Designing an antibody Fv against a bacterial acyl carrier protein

A lysine near the end of the target's last helix lies where both chains of the starting Fv meet it, in a site otherwise rich in glutamates. The target is a bacterial acyl carrier protein, possibly a single domain of it. All structures and all changes in binding here come from computation, not from measurement.

Target sequence: MEQIRQVIKKFILENILFEDDENALDYDDSFIEKGIIDSTGVLELVNFIEEEFSVSVDDEEMIPENLDSVNKLAGFVNKKKEN

Starting design: VH: EVQLVESGGGLIQPGGSLRLSCVVSGFTISDNFMSWIRQAPGKGLEWVSVIRVRGTTSYADSVKGRFTISRDSSQNTLYLQMNSLRAEDTAVYYCARDENKIDAWGQGTLVTVSS VL: DIQMTQSPSPLSASVGDRVTITCQASQDIDKKLNWYQQKPGKAPKLLIHDANRLQAGVPSRFSGSGSGTDFTFTISSLQPEDIATYYCQQRLLGPLTFGGGTKVEIK

Here is the predicted structure of the unmutated complex.
């Protein structure tokens, strides 16, 4: 779980926020509320998740409950891998 | 019943090209991640390429620029176009459903690259 | 890339023996490790996913354990039909790499 969180956080800091400071993003920060992703940015995130972790994100699974924080994403990825 | 049937293997000279096919029944290939995995004679398993539900692809470094994975959803068939073949590409090539785990494999098709 | 090292290879044992195969990852992969069996002349078959979860229809003499970097695959009582090569594969991060395999033979 921690390795999944670190990989997700690094991607967001480097590719969305363009930030070197790890304190710029907490694991529970809402991506939508902090303006980190929008409707176009969510597909970039989903493509990263699918490529990096080799799990699918179905259209029905593209909901804030799964995607809206590092912790939510990591929990979702971990659950998909337990299949 | 899930079935994956590879074909198109054979003997080819270095620098040649082959296209492998995998005809699938029992599930829809475009709803799943599909991979090619190869095994050189007497050697271990090596992942080669994947095509994902959204159509994105990835390749092992050893085959990038030479191999192209694709699919035809109307025929439920996965393809591997192999160009600029080398002796080290000699292997049995398996078609696989490969999302979180590889839970369906074909029987494999042998590709031999030899002078 | 995450490298996977299997041992022993090869392994010879008698029918009824307890067989243990190990797999070591170059970094922490949590429990994201699968085990495959490949019988001579056949395609591989998934036995265990997520380190210790048996696939449906897999005999209970097969088991897996481990977390982090060190994983164990066990056959509690080796049967003649278990002659095969066994592969681990890490599933944490792409590329999803295999171990080199452990060939199990009957003495």
């Amino acid at each position: 779980m921690e390795q999944i969180r670190q990989v997700i956080k690094k991607f967001i800091l480097e590719n969305i926020l363009f930030e070197d400071d790890e304190n710029a993003l907490d694991y529970d920060d809402s991506f939508i509320e902090k303006g980190i992703i929008d409707s176009t940015g969510v597909l970039e995130l989903v493509n990263f998740i699918e490529e990096e972790f080799s799990v699918s994100v179905d259209d029905e699974e593209m909901i804030p409950e799964n995607l809206d924080s590092v912790n939510k994403l990591a929990g979702f990825v971990n659950k998909k891998k337990e299949n | 019943e899930v079935q994956l049937v590879e074909s198109g293997g054979g003997l080819i000279q270095p620098g040649g090209s082959l296209r492998l096919s995998c005809v699938v029944s029992g599930f829809t290939i475009s709803d799943n991640f599909m991979s090619w995995i190869r095994q050189a004679p007497g050697k271990g398993l090596e992942w080669v390429s994947v095509i994902r539900v959204r159509g994105t692809t990835s390749y092992a470094d050893s085959v990038k620029g030479r191999f192209t994975i694709s699919r035809d959803s109307s025929q439920n068939t996965l393809y591997l176009q192999m160009n600029s073949l080398r002796a080290e590409d000699t292997a049995v090539y398996y078609c696989a459903r490969d999302e979180n785990k590889i839970d369906a494999w074909g029987q494999g098709t042998l590709v031999t690259v030899s002078s | 890339d995450i490298q996977m090292t299997q041992s022993p290879s090869p392994l010879s044992a008698s029918v009824g023996d307890r067989v243990t195969i190990t797999c070591q990852a170059s970094q922490d992969i949590d429990k994201k490790l699968n085990w495959y069996q490949q019988k001579p002349g056949k395609a591989p078959k998934l036995l265990i996913h997520d380190a210790n979860r048996l696939q449906a229809g897999v005999p209970s003499r097969f088991s897996g354990s481990g977390s982090g970097t060190d994983f164990t695959f066990t056959i509690s009582s080796l049967q003649p039909e278990d002659i095969a090569t066994y592969y681990c594969q890490q599933r944490l991060l792409g590329p999803l790499t295999f171990g080199g395999g452990t060939k199990v033979e009957i003495k």

Numbering runs sequentially along each chain, not by an antibody scheme. Binder residues are marked VH or VL, and unmarked residues, such as that lysine, Lys81, are the target's. Each trial is compared with the working design, the best one so far.

Trial 1. VH Asn100→Gly removes a CDR-H3 side chain that rests on Lys81 and hydrogen-bonds to the backbone of Lys81 and Asn83. The substitution sharply reduces predicted affinity for the target. No reliable binding mode emerges. Glycine has no amide to offer and loosens the loop, either of which could weaken the grip on the target's C-terminus.

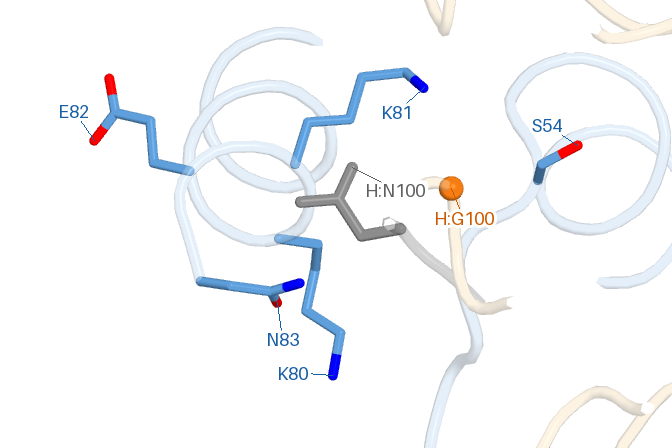
VH Asn100→Gly near target Lys80, Lys81 and Asn83, with the old side chain gray, the new one orange and target residues blue. Here and below, any dashes link polar atoms that lie close in one sampled model; some don't hold up in repeat predictions, and the text doesn't count them.

Trial 2. VH Arg52→Tyr replaces a CDR-H2 residue lying against Glu50 and Glu51. Against the target, this is expected to make for a much worse binder. The Fv cannot be placed with confidence. A rigid, neutral ring plausibly suits these two acids less than a flexible cation does.

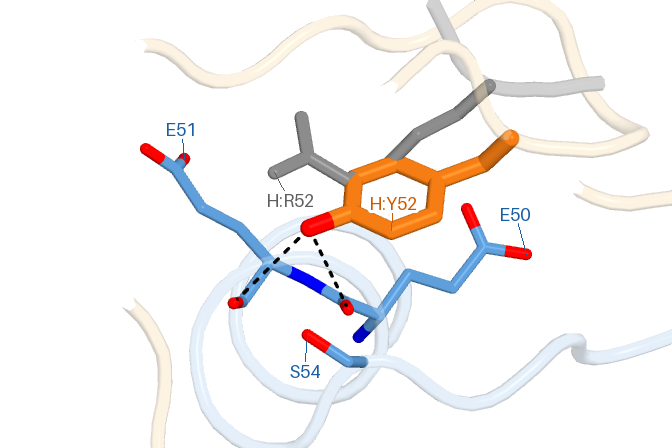
VH Arg52→Tyr with target Glu50, Glu51 and Ser54.

Trial 3. VH Phe33→Arg and VH Arg54→Lys come together. The CDR-H1 phenylalanine covers Glu50, Ser54, Val55 and Ser56. The CDR-H2 arginine touches Val46, forms salt bridges with Glu50 and Asp59, and hydrogen-bonds to the Val57 backbone. According to the prediction, the pair makes the binder far worse at holding the target. The complex is too uncertain to read. Losing the flat ring or the guanidinium's multiple donors could each be responsible.

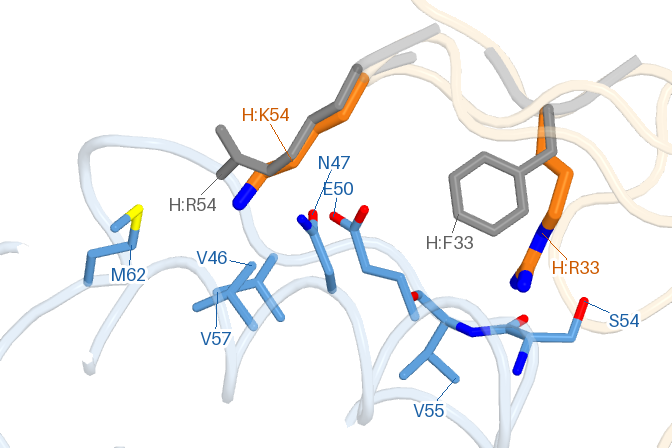
VH Phe33→Arg and VH Arg54→Lys, laid onto the earlier design's pose, with target Val46, Glu50, Ser54, Val55 and Val57.

Trial 4. VL Leu92→Thr shortens a CDR-L3 side chain that leans on Gln3. The substitution greatly lowers modelled affinity, and no dependable pose remains. Threonine, more polar and branched close to the backbone, may fail to fill the space beside the target's first helix.

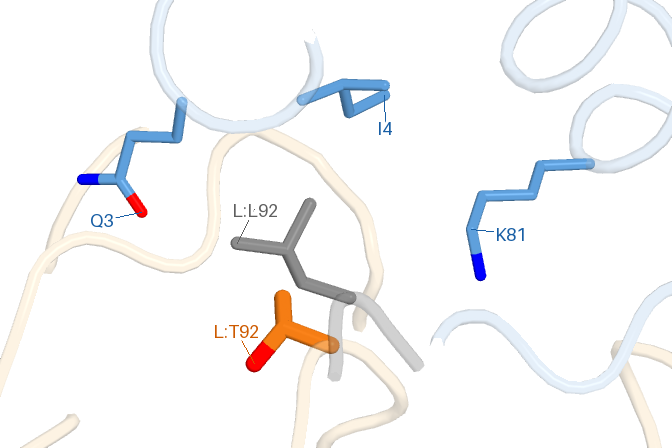
VL Leu92→Thr, laid onto the earlier design's pose, with target Gln3, Ile4 and Lys81.

Trial 5. VL Asp30→Tyr, in CDR-L1, is paired with VL Leu93→Val, in CDR-L3. The aspartate hydrogen-bonds to the Met1 backbone, and the leucine nestles against Val7, Glu52 and Phe53. Together they make for a much poorer predicted binder, with no settled placement. Valine may fall short of the hydrophobic patch, or tyrosine may fit badly at the N-terminus; the trial cannot separate the two.

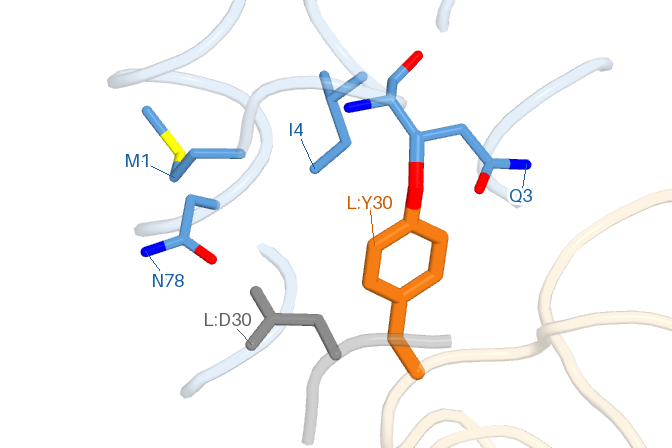
VL Asp30→Tyr with target Met1, Gln3 and Ile4.

Trial 6. VL Gly94→Ser adds a side chain to a CDR-L3 residue whose only contact is a backbone-to-backbone hydrogen bond with Glu52. According to the prediction, the binder becomes better at holding the target. Serine keeps that bond, rests on Glu52 and adds hydrogen bonds to the backbone of Glu51 and Glu52. Its small hydroxyl probably satisfies carbonyls left exposed where the helix ends. The change enters the working design.

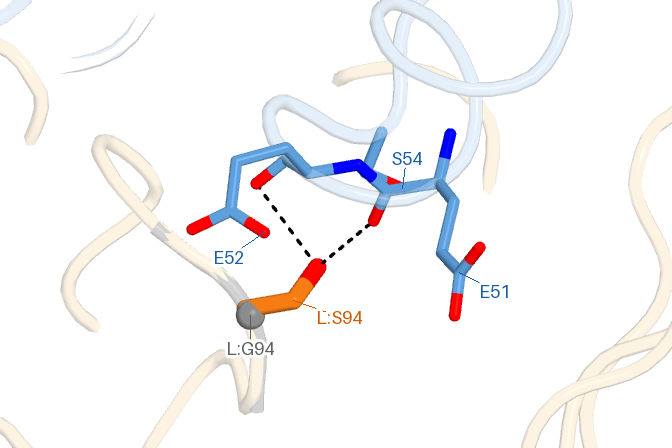
VL Gly94→Ser with target Glu51, Glu52 and Ser54.

Trial 7. VH Phe33→Tyr adds a hydroxyl to the ring covering Glu50 and Ser54 through Ser56. The substitution strongly reduces computed affinity. Tyrosine gains hydrogen bonds to the Val55 and Ser56 backbone, and VH Arg52 gains one to the Glu50 backbone. However, the ring leaves Glu50, and hydrogen bonds are lost between VH Glu99 and Ser56, VL Asp28 and Gln3, and VL Ser94 and Glu52. The hydroxyl may compete with VH Glu99 and nudge the whole interface.

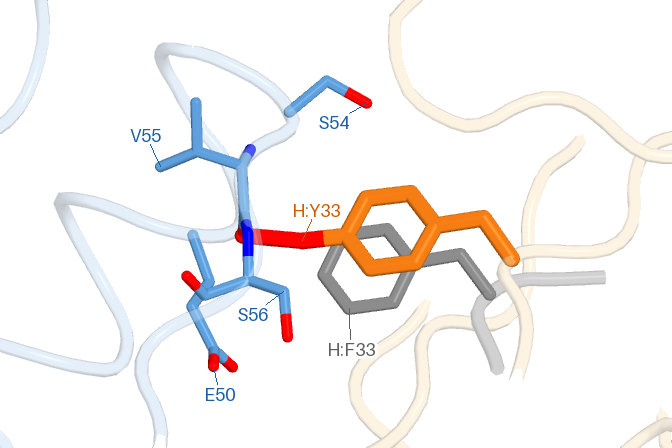
VH Phe33→Tyr with target Glu50, Ser54, Val55 and Ser56.

Trial 8. VL Lys32→Trp replaces a CDR-L1 residue that hydrogen-bonds to Asn78 and lies against Lys81. Against the target, this makes for a better binder in the model. The indole spreads over Lys81 and Glu82, and neighbouring VL Lys31 forms a salt bridge with Glu82, while the Asn78 bond and one from VL Ser94 to Glu52 disappear. A broad ring likely suits the long Lys81 side chain better than a second positive charge does. The tryptophan is carried forward.

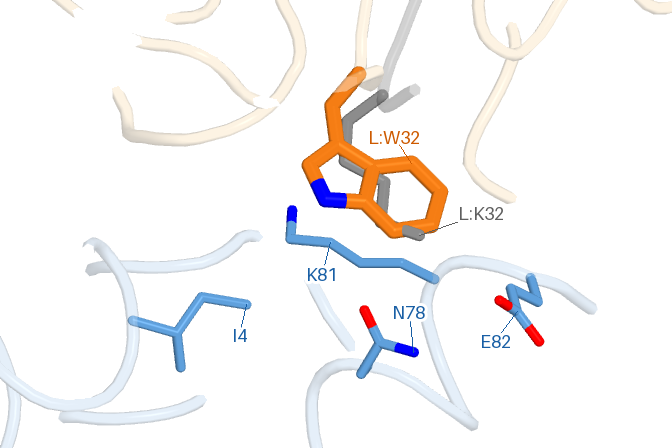
VL Lys32→Trp with target Asn78, Lys81 and Glu82.

Trial 9. VH Asn100→Leu puts a hydrocarbon of similar size in place of the amide, which now bonds to the Lys80 and Asn83 backbone and touches Lys81. The prediction has the binder holding the target far less well. Leucine still touches Lys81 but makes neither hydrogen bond. Taken with the glycine result, this suggests that the position needs polar groups as well as bulk.

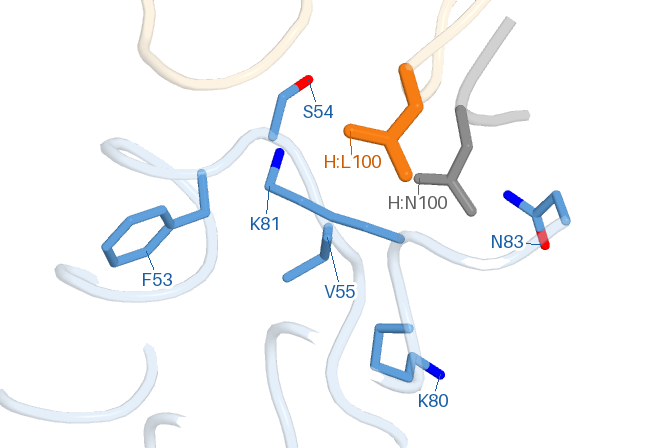
VH Asn100→Leu with target Lys80, Lys81 and Asn83.

Trial 10. VL Leu92→Glu alters a residue that now touches both Gln3 and Ile4 and bonds through its backbone to Lys81. The substitution cuts predicted affinity steeply, leaving no trustworthy pose. A carboxylate is probably costly to bury beside Ile4, even with Lys81 nearby. As with threonine, a more polar residue does not stand in for leucine.

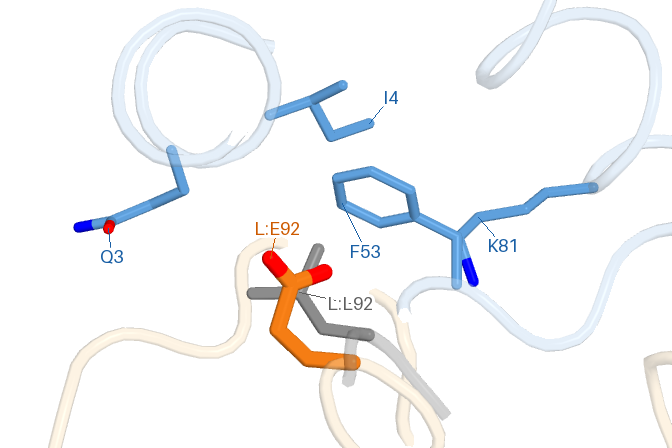
VL Leu92→Glu, laid onto the earlier design's pose, with target Gln3, Ile4, Phe53 and Lys81.

Trial 11. VL Asp28→Asn neutralizes a CDR-L1 residue resting on Gln3. Against the target, this makes for an essentially unchanged binder in the prediction. Asparagine rests on Gln3 just as aspartate does, so the charge seems to matter little here. The working design keeps aspartate.

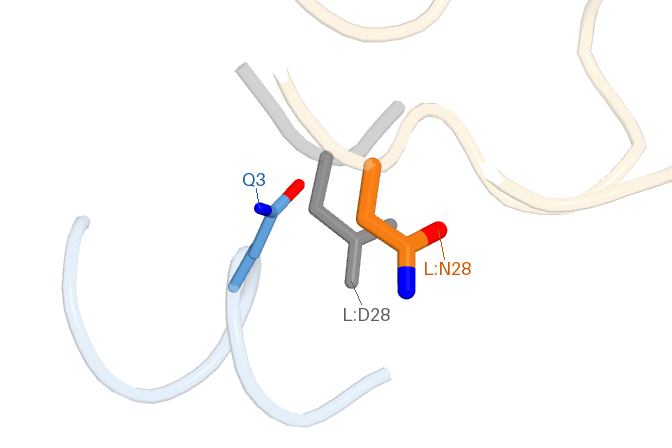
VL Asp28→Asn with target Gln3.

Trial 12. VL Arg91→Leu changes a CDR-L3 residue whose contact is a backbone hydrogen bond to Lys81. According to the prediction, the binder becomes much worse at holding the target. That bond survives, but its surroundings shift: VL Leu92 loses its bond to Lys81, VL Leu96 leaves Ser54, and VH Asn100 trades Asn83 for a bond to Lys81. VH Arg52 and VH Ser58 gain bonds to Glu51. The side chain may help shape the neighbouring loops, though the contacts do not clearly account for so large a loss.

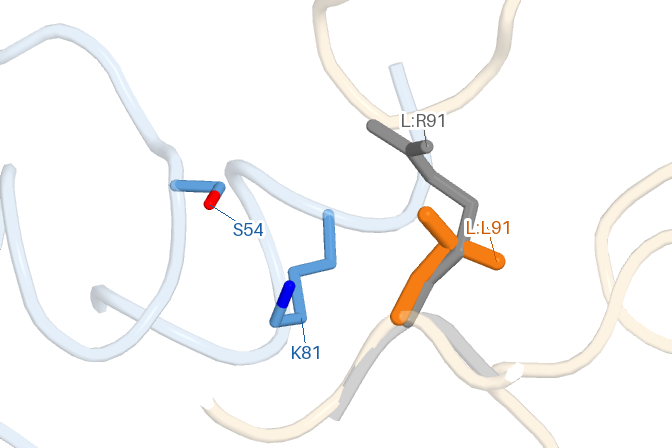
VL Arg91→Leu with target Ser54 and Lys81.

Trial 13. VH Phe33→Tyr is combined with VL Trp32→Tyr. The phenylalanine lies over Ser54 through Ser56, and the tryptophan over Lys81 and Glu82. The two substitutions markedly reduce expected affinity. VH Tyr33 again bonds to the Val55 and Ser56 backbone. VL Tyr32 touches Ile4 and Lys81 and bonds to Asn78 but leaves Glu82, while VL Leu92 loses its Gln3 contact and its Lys81 bond. Since VH Tyr33 already fares badly alone, the effect of VL Tyr32 remains unclear.

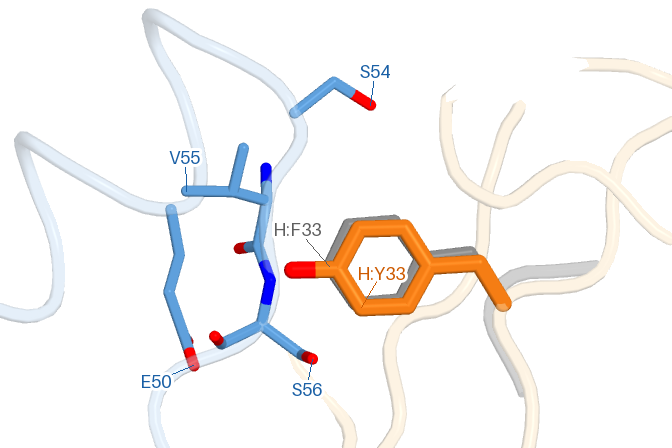
VH Phe33→Tyr with target Glu50, Ser54, Val55 and Ser56.

Trial 14. VH Arg52→Lys alters the cation against Glu50 and Glu51, and VL Trp32→Phe shrinks the ring against Lys81 and Glu82. The pair makes for a far weaker modelled binder. The lysine stays on Glu50 and forms a salt bridge with Glu51, and VH Ser58 also bonds to Glu51. The phenylalanine reaches only Lys81, and VL Leu92 slips off Gln3. Both new side chains are smaller, so lost coverage may outweigh the salt bridge, but neither change can be singled out.

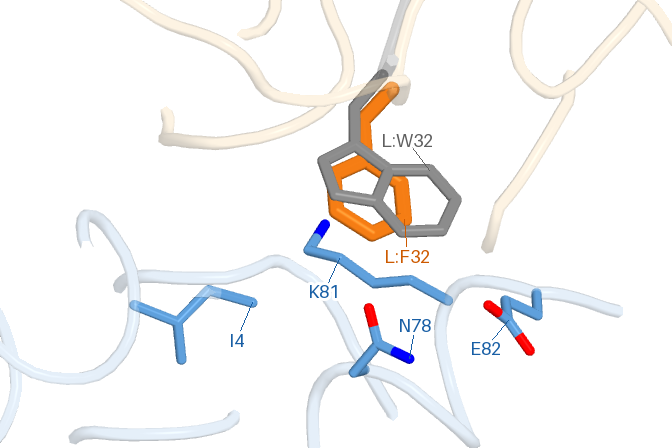
VL Trp32→Phe with target Asn78, Lys81 and Glu82.

Trial 15. VH Asn100→Thr accompanies VL Leu93→Tyr. The asparagine holds the Lys80 and Asn83 backbone, and the leucine sits on Val7, Glu52 and Phe53. By the prediction, the binder is far less able to hold the target. Its position cannot be resolved. Threonine may be too short to replace the amide's bonds, tyrosine may crowd the patch, or both.

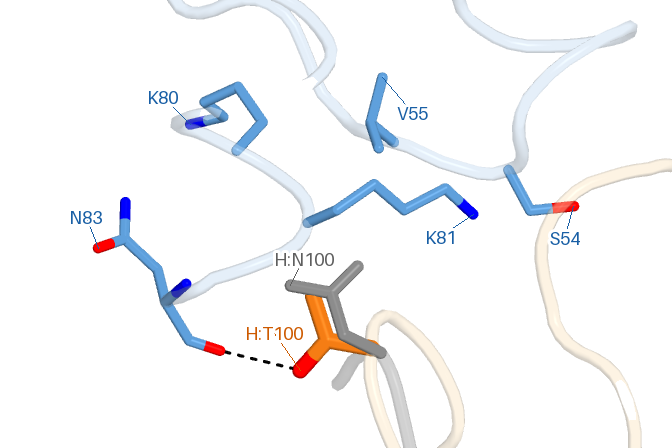
VH Asn100→Thr with target Lys80, Lys81 and Asn83.

Trial 16. VL Leu92→Gly and VL Leu93→Glu replace the adjacent leucines that cover Gln3, Ile4, Val7, Glu52 and Phe53. The substitutions severely reduce computed affinity, and no credible complex forms. The pair strips away hydrophobic surface and would put an acid beside Glu52. Both are plausible costs, and their shares are unknown.

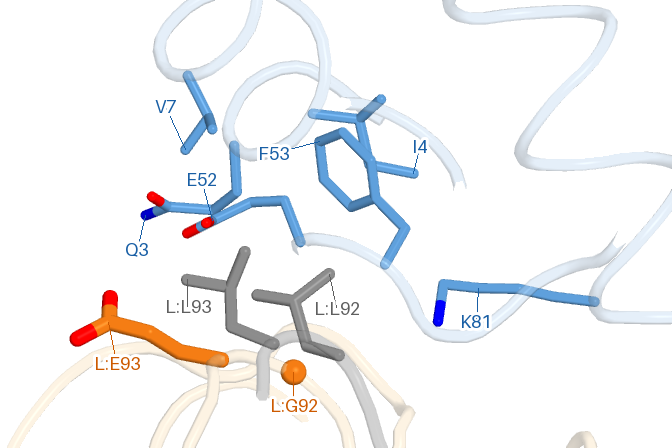
VL Leu92→Gly and VL Leu93→Glu, laid onto the earlier design's pose, with target Gln3, Ile4, Val7, Glu52 and Phe53.

Trial 17. VH Arg54→Val replaces the arginine that bridges Glu50 and Asp59 and bonds to the Val57 backbone. Against the target, this is predicted to make for a much worse binder. Valine only grazes Glu50, and both salt bridges and the hydrogen bond are gone. This acidic cleft appears to call for a long, positively charged donor.

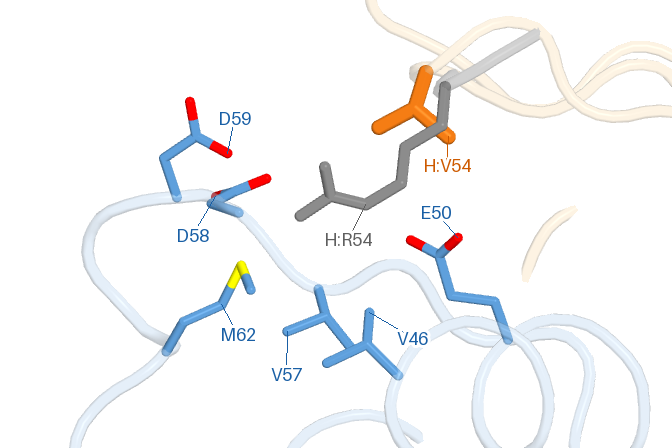
VH Arg54→Val with target Glu50, Val57 and Asp59.

Trial 18. VL Asp30→Glu lengthens the acid bonded to the Met1 backbone, and VL Arg91→His changes the residue whose backbone holds Lys81. According to the prediction, the pair makes the binder better at holding the target. The glutamate lies along Met1 and Gln3 and bonds to the Gln3 backbone, while histidine keeps the Lys81 bond. VH Asn100 moves its backbone partners from Lys80 and Asn83 to Phe53 and Ser54, and VH Glu99 settles against Val55. The longer acid may reach the start of the helix better, and histidine may support the loops in a way leucine does not, but neither is tested alone. Both changes are kept.

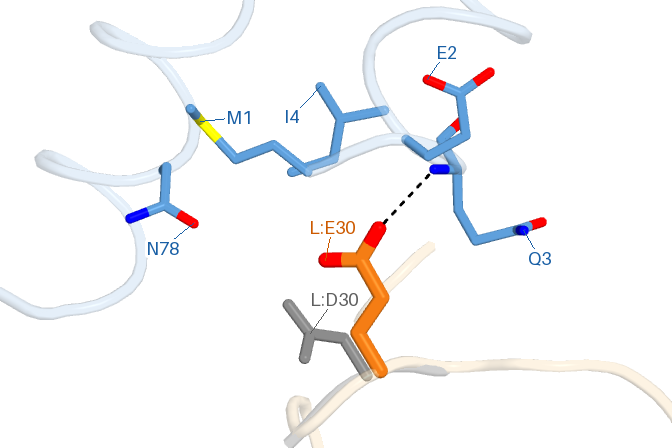
VL Asp30→Glu with target Met1, Glu2, Gln3 and Ile4.

The best design overall is the one from trial 18, carrying VL Asp30→Glu, VL Lys32→Trp, VL Arg91→His and VL Gly94→Ser with VH unchanged. It is predicted to bind far better than the start, and its modelled interface is confident.

Final design: VH: EVQLVESGGGLIQPGGSLRLSCVVSGFTISDNFMSWIRQAPGKGLEWVSVIRVRGTTSYADSVKGRFTISRDSSQNTLYLQMNSLRAEDTAVYYCARDENKIDAWGQGTLVTVSS VL: DIQMTQSPSPLSASVGDRVTITCQASQDIEKWLNWYQQKPGKAPKLLIHDANRLQAGVPSRFSGSGSGTDFTFTISSLQPEDIATYYCQQHLLSPLTFGGGTKVEIK

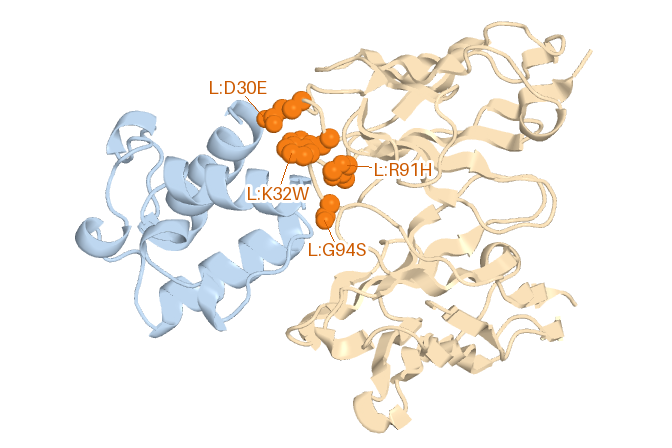
The whole final complex, with the target pale blue, the binder pale orange and the side chains that differ from the start as orange spheres.

For this target, the predictions favor arginines at VH 52 and VH 54 facing the acidic Glu50, Glu51 and Asp59, and phenylalanine at VH 33 over the Ser54 to Ser56 loop, beside the untested VH Glu99. Around Lys81 they favor a hydrogen-bonding asparagine at VH 100 and a broad tryptophan at VL 32, with VL Lys31 pairing with Glu82. Leucines at VL 92 and VL 93 suit the surface from Gln3 and Val7 to Phe53, and a small hydroxyl at VL 94 suits the helix end at Glu52. Glutamate at VL 30 and histidine at VL 91 are favored as a pair, while VL 28 accepts aspartate or asparagine.

The predictions argue against tyrosine at VH 33 or VH 52, valine at VH 54, glycine or leucine at VH 100, leucine at VL 91, and polar residues at VL 92. They also favor judging the whole interface, since a new hydrogen bond or salt bridge can come with a much weaker predicted binder when contacts nearby are lost.